Minibinder variants against a Rap1a immunity protein domain

The starting binder covers a largely helical patch on the target, where leucine, methionine and proline side chains lie among charged residues, and drapes its tail over a further stretch of mostly hydrophobic surface. The target is a Rap1a immunity protein domain-containing protein from Alphaproteobacteria, and the binder is an 85-residue minibinder with four helices. All structures here are predicted, and every binding outcome is computed from their interfaces, not measured.

Target sequence: MRHLLLPAAAISLFAAPVQAMPVREFIARWTAVGKLGEMARLDPELRRLVNELEAILEAWRADVDKGKATGEPIACPPPRGQAKFDSDKLMAYFKALSPAEQEVELKDGLYAYLNKTYPCPMA

Starting binder: SEEERRAFVEWLASISEEDAREFRENLIEALEDPGLSPRMARAYREYDEALGGPDGEGPISREQAERTAAIHRRHRAPHADFPLQ

Computed backbone of the complex, before any changes:
């Protein structure tokens, strides 16, 4: 689905900041796919949501590596491939946020979760 | 509940032709997963048959959605297990 649309001219004004869905929207979409139970893995919506998470995780790992190179890492996770992402814990964290906090972009919300999950030892 | 079943049928019959094609492709891919349990393999083979089998294509018809719903045994939240990169 591209973005849009007929008449296409009306849409250009909403050529939006588009890949930046808020946490609130992610919660709703993830919950809806989850109601499919065993069929959820077949729904292309699940792959689209997982792709969003994976892109953010890759960016986060790059920022972790960059911080290690400067001596100020944003988080201290296990080496790549040695930690398992727990979507149930992520969803519990997101749902506990206030409505205002749920309006932040998914990237910011996921960063906050990951940084809290993998704190660095005291210096 | 019957309301949830009916909503599931209406949703599945309403997805785009592109999403229906991807749904069927994802099903074929899942059946090729060597880690798939025998129970899940049976369930997914039944879904594949309900959606038209090897010749299935095009939008999911209401009849196909009804057959799929009859096979569907429960709803679960998605559980996406993937390593941090």
């Amino acid at each position: 689905m591209r973005h849009l649309l007929l008449p296409a001219a009306a849409i250009s004004l909403f050529a939006a900041p588009v890949q930046a869905m808020p946490v609130r929207e992610f919660i709703a979409r993830w919950t809806a796919v989850g109601k499919l139970g065993e069929m959820a893995r077949l729904d292309p919506e699940l792959r689209r949501l997982v792709n969003e998470l994976e892109a953010i995780l890759e960016a986060w790992r790059a920022d972790v590596d960059k911080g290690k190179a400067t001596g100020e890492p944003i988080a201290c996770p296990p080496p790549r491939g040695q930690a398992k992402f727990d979507s149930d814990k992520l969803m519990a964290y997101f749902k506990a946020l206030s409505p205002a906090e749920q309006e932040v972009e998914l990237k910011d919300g996921l960063y906050a979760y990951l940084n809290k999950t993998y704190p660095c030892p005291m210096a | 509940s019957e309301e949830e079943r009916r909503a599931f049928v209406e949703w599945l019959a309403s997805i785009s032709e592109e999403d229906a094609r991807e749904f069927r492709e994802n099903l074929i891919e899942a059946l090729e997963d060597p880690g798939l349990s025998p129970r899940m393999a049976r369930a997914y083979r039944e879904y594949d048959e309900a959606l038209g089998g090897p010749d299935g294509e095009g939008p999911i018809s209401r009849e196909q959605a009804e057959r799929t719903a009859a096979i569907h045994r429960r709803h679960r939240a998605p559980h996406a297990d993937f390593p941090l990169q």

Each trial edits the binder and is compared with the baseline, the best design up to that point.

Trial 1 makes E22D and F23D in helix 2, where E22 rests against target P44 and F23 against target M39, L42 and D43. Predicted binding is far weaker. The variant has no reliable placement on the target. A likely cause is the exchange of an aromatic ring for a carboxylate beside hydrophobic residues and another acid, though the two edits are not tested separately.

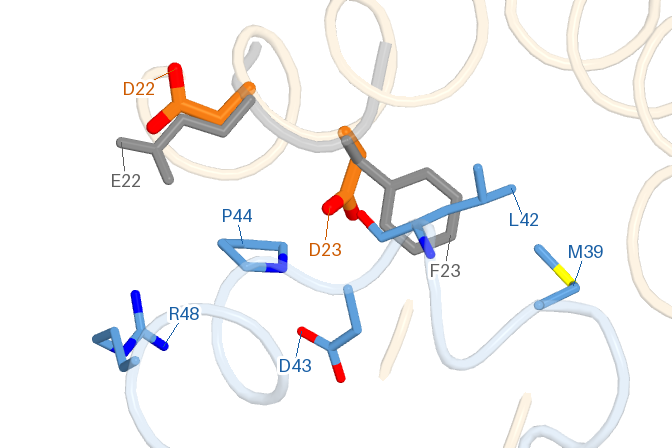
Binder edits F23D and E22D near target M39, L42, D43 and P44, with old side chains gray, new ones orange and target residues blue. Each close-up shows one of several predicted models, with close polar atoms joined by dashes; the text counts only contacts that most of the models share.

Trial 2 combines F23L with the tail edits D81S and F82V. Binder F23 contacts target M39, L42 and D43, D81 grazes target K84 and F85, and F82 lies against target L53, E54, L57 and F85, sharing a backbone hydrogen bond with F85. The set is predicted to be tolerated, and the baseline stays. In a shifted pose, L23 keeps target M39 and L42, S81 hydrogen bonds to target D88, and V82 meets target L46 and V50. The new contacts may offset the losses, which include the salt bridge from binder D33 to target R41.

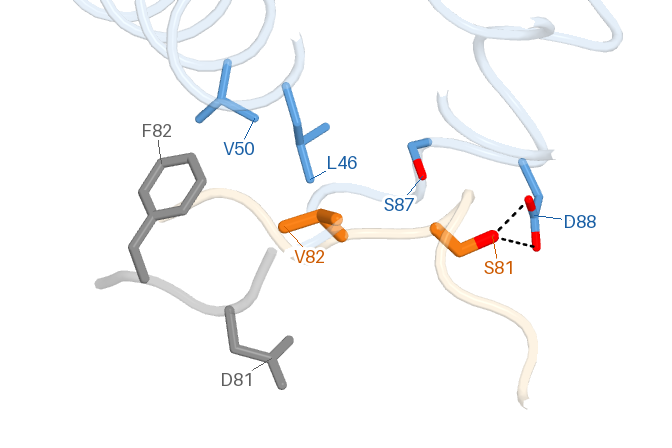
Binder edits F82V and D81S with target L46, V50, S87 and D88.

Trial 3 changes the terminal residue with Q85W; the glutamine has a backbone hydrogen bond to target R61. Predicted binding is essentially unchanged, and the edit is not kept. The tryptophan settles against target V50 and E54, but the pose moves and binder F82 loses its backbone bond to target F85, suggesting an even trade.

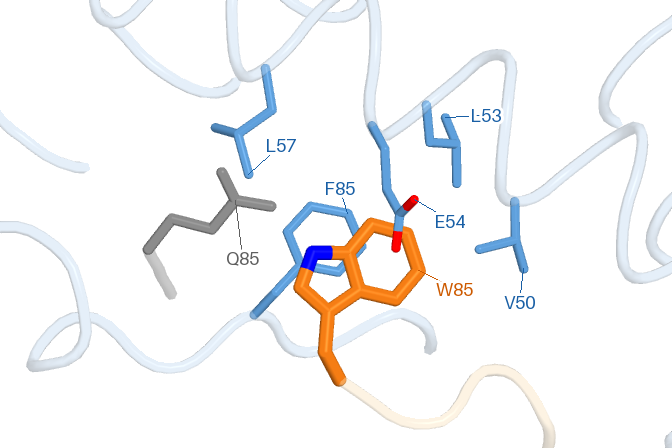
Binder edit Q85W with target V50, L53, E54, L57 and F85.

Trial 4 introduces E22K and N26I in helix 2 and A43L in helix 3. Binder E22 touches target P44, N26 sits against target L42 and hydrogen bonds to its backbone, and A43 just reaches target E38. The combination is predicted to impair binding severely. No dependable bound arrangement emerges. Isoleucine's side chain cannot make the asparagine's hydrogen bond, but the charge reversal or the added bulk at position 43 could also contribute.

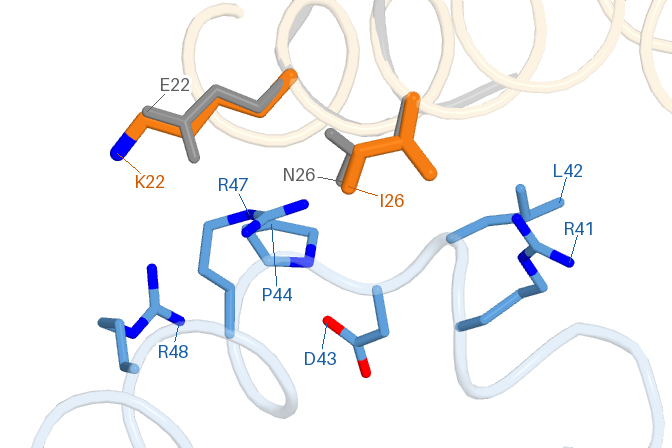
Binder edits N26I and E22K with target L42, P44, R47 and R48.

Trial 5 tests R76S in helix 4, where the arginine only brushes target G34 and G37. The edit is predicted to be neutral, so the baseline stands. The serine makes marginal contact with target E38, and the salt bridge between binder D33 and target R41 disappears. Neither that bridge nor the arginine seems to contribute much.

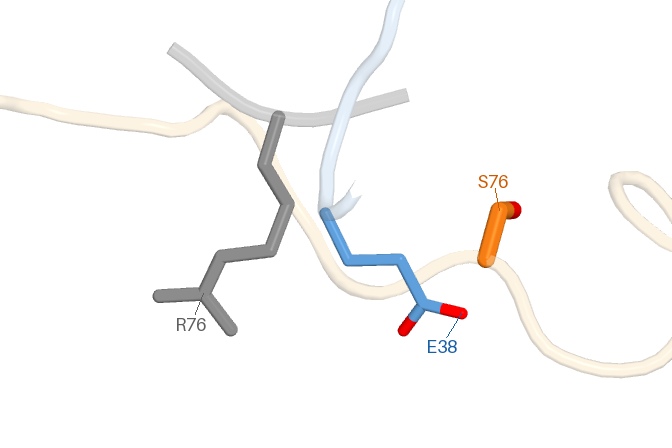
Binder edit R76S with target E38.

Trial 6 pairs N26A with Q85W. Binder N26 hydrogen bonds to the backbone of target L42, and Q85 has its backbone bond to target R61. Predicted binding is much weaker, and the model cannot place the binder with confidence. Because Q85W alone is tolerated, suspicion falls on N26A, which removes an amide that probably helps fix helix 2 in position.

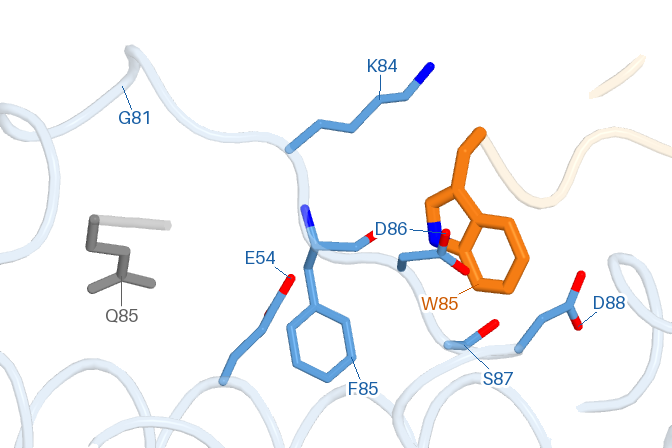
Binder edit Q85W with target E54, K84, F85 and D88.

Trial 7 makes N26S and E29R in helix 2, changing the hydrogen bond partner of target L42 and the salt bridge partner of target R47. The pair is predicted to be highly damaging. The bound position becomes uncertain. Serine may be too short to reach the target backbone, and the new arginine may repel target R47; either could account for the result.

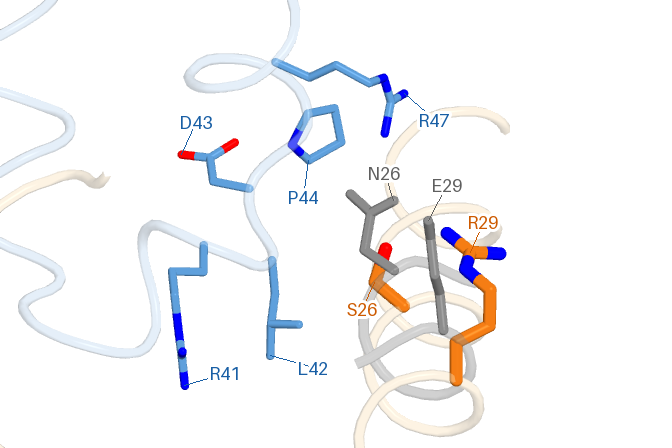
Binder edits N26S and E29R with target R41, L42 and R47.

Trial 8 applies A30M in helix 2 and A80L and L84F in the tail. Binder A30 skims target R41 and L42, and A80 touches target W30. Binder L84 nestles among target L57, A83, F85 and Y118, with backbone bonds to target G81 and A83. These edits are predicted to impair binding greatly, and no trustworthy complex results. All three enlarge a side chain, so crowding is plausible, but its source cannot be singled out.

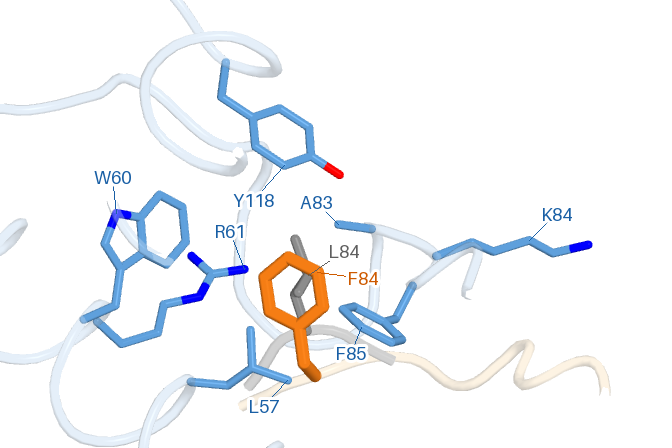
Binder edit L84F with target L57, A83, F85 and Y118.

Trial 9 tests A77S in the loop after helix 4, where the alanine lightly touches target G34. The edit is predicted to improve binding, and this variant becomes the baseline. The serine itself only grazes target G37. Elsewhere, binder Y47 gains contact with target E38, while H72 loses its hydrogen bond to the backbone of target L36 and A80 leaves target W30. These contacts do not clearly explain the gain.

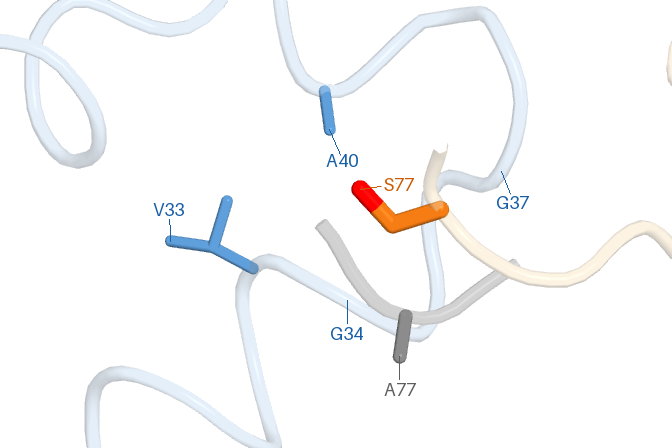
Binder edit A77S with target V33, G34, G37 and A40.

Trial 10 combines E22D, M40Q and F82L. In the baseline, E22 touches target P44, M40 in helix 3 lies against target E38, and F82 now hardly reaches target F85. Predicted binding is stronger, and all three edits carry forward. Binder D22 and Q40 keep the same partners, and L82 fits against target W30 and L46, although binder Y47 loses target E38. The leucine's hydrophobic contacts may help, but no edit can be credited alone. The result also suggests that F23D is the main problem in trial 1.

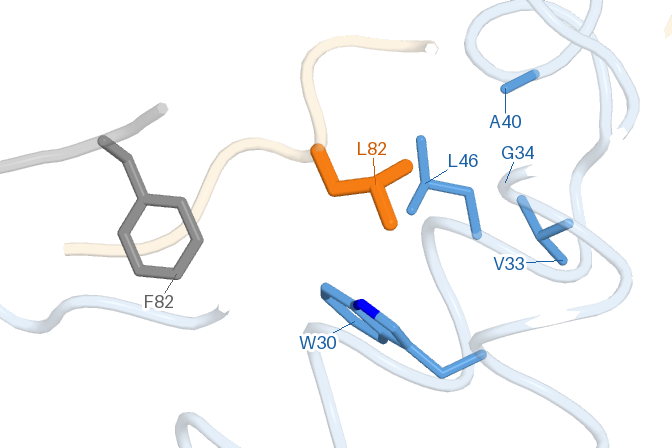
Binder edit F82L with target W30, V33 and L46.

Trial 11 makes Q40K and S77Y. Both old residues contact target E38 in this baseline, and S77 also hydrogen bonds to its backbone. Predicted binding is far weaker. Both replacements still touch target E38, and K40 even adds a salt bridge, but the serine's hydrogen bond is gone. That loss, or a bulky ring in the loop, may outweigh the charge pairing, though the lysine is not cleared of blame.

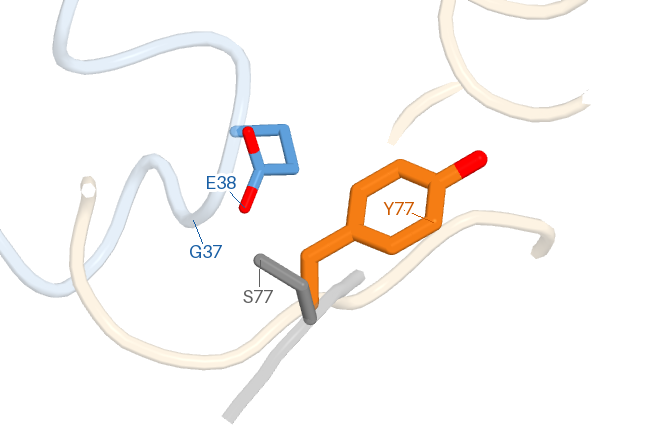
Binder edit S77Y with target G37 and E38.

Trial 12 introduces D22M and F23L, where D22 touches target P44 and F23 spans target M39, L42 and D43. The pair is predicted to be damaging and is dropped. Binder M22 retains target P44, but L23 misses target D43, and H72 loses target M39. Leucine may cover the patch less fully. Since F23L is tolerated among the edits of trial 2, however, the cost could instead come from D22M or depend on the surrounding sequence.

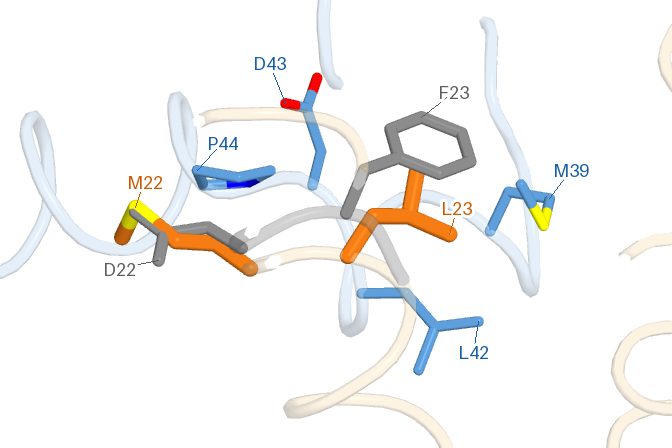
Binder edits F23L and D22M with target M39, L42, D43 and P44.

Trial 13 applies Y47M in helix 3 and T68L in helix 4, both at positions touching target M39. The edits are predicted to be tolerated without benefit, leaving the baseline in place. Binder M47 maintains the contact, while L68 has no consistent partner on the target. Methionine apparently can supply nonpolar packing in place of the tyrosine ring here.

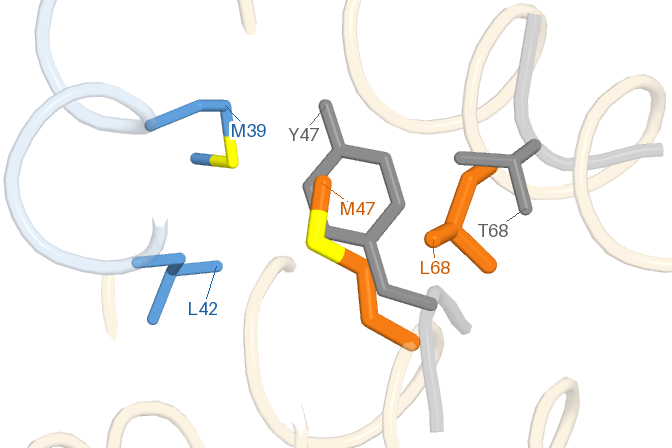
Binder edits Y47M and T68L with target M39 and L42.

Trial 14 pairs W11Y in helix 1 with the reversion L82F. Binder W11 lies against target L36 and D43, and L82 against target W30 and L46. The change is predicted to be advantageous and gives a new baseline. The pose shifts, and Y11 contacts target A32, V33, K35, L36 and D43, hydrogen bonding to D43. Binder A7 and L12 gain target K35 and L36 respectively, while binder D33 and Y44 lose interactions and F82 has no stable contact. Closer seating of helix 1 around the tyrosine is a likely explanation, although W11Y is not tested alone.

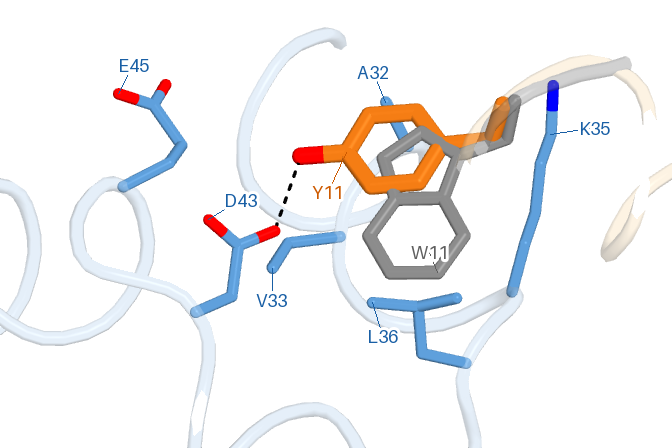
Binder edit W11Y with target A32, V33, K35, L36 and D43.

Trial 15 tests T68Y, replacing a threonine that touches target M39. Predicted binding is weaker, so threonine stays. The tyrosine also reaches target M39, but the binder moves and its F23 loses target L36, M39 and P44. The large ring probably keeps its own contact at the expense of more useful packing by helix 2.

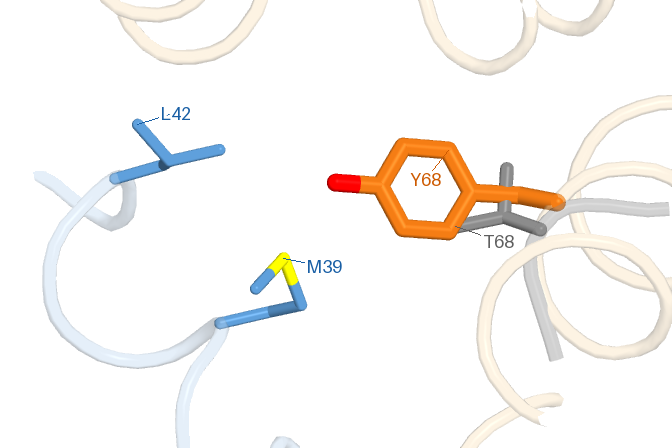
Binder edit T68Y with target M39 and L42.

Trial 16 makes D19A and Y47I. Binder D19, in helix 2, touches target P44 and forms a salt bridge with target R48, but sits near the like-charged target D43; Y47 contacts target M39. The edits are predicted to impair binding and are not kept. Binder A19 scarcely reaches target P44 and I47 retains target M39, while F23 and T68 lose contacts. Losing the salt bridge may cost more than relieving the repulsion gains, though repacking around the isoleucine could matter too.

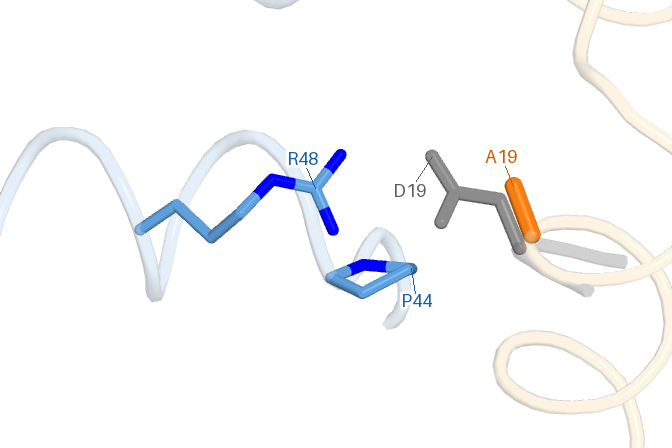
Binder edit D19A with target P44 and R48.

The best design overall is the trial 14 variant, which differs from the start by W11Y, E22D, M40Q and A77S. Its predicted binding is far stronger than the start's, and its interface is modelled with confidence.

Final binder: SEEERRAFVEYLASISEEDARDFRENLIEALEDPGLSPRQARAYREYDEALGGPDGEGPISREQAERTAAIHRRHRSPHADFPLQ

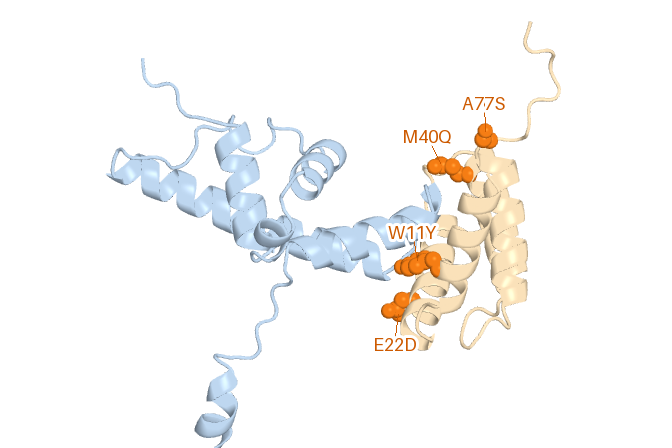
The whole final complex, with the target pale blue, the binder pale orange and side chains that differ from the start as orange spheres.

The predictions favor a binder that covers target L36, M39 and L42 with hydrophobic side chains, supplied here by F8, L12, F23 and L27. At binder position 11, the best design has a tyrosine that both packs against the target helix and hydrogen bonds to target D43. Around target M39, binder Y47 with T68 serves about as well as M47 with L68. The favored polar residues are N26, for its hydrogen bond to the backbone of target L42, and probably D19, opposite target R48. Either acid appears acceptable at binder position 22 beside target P44, and serine is preferred to alanine at position 77.

The predictions argue against a charge at binder position 23, replacement of N26 and a tyrosine at 68. With less certainty, because the edits come in groups, they also disfavor positive residues at 22 and 29 and extra bulk at 30, 43, 77, 80 or 84. Tail contacts vary between variants and are absent from the final interface, which rests mainly on helices 1 and 2.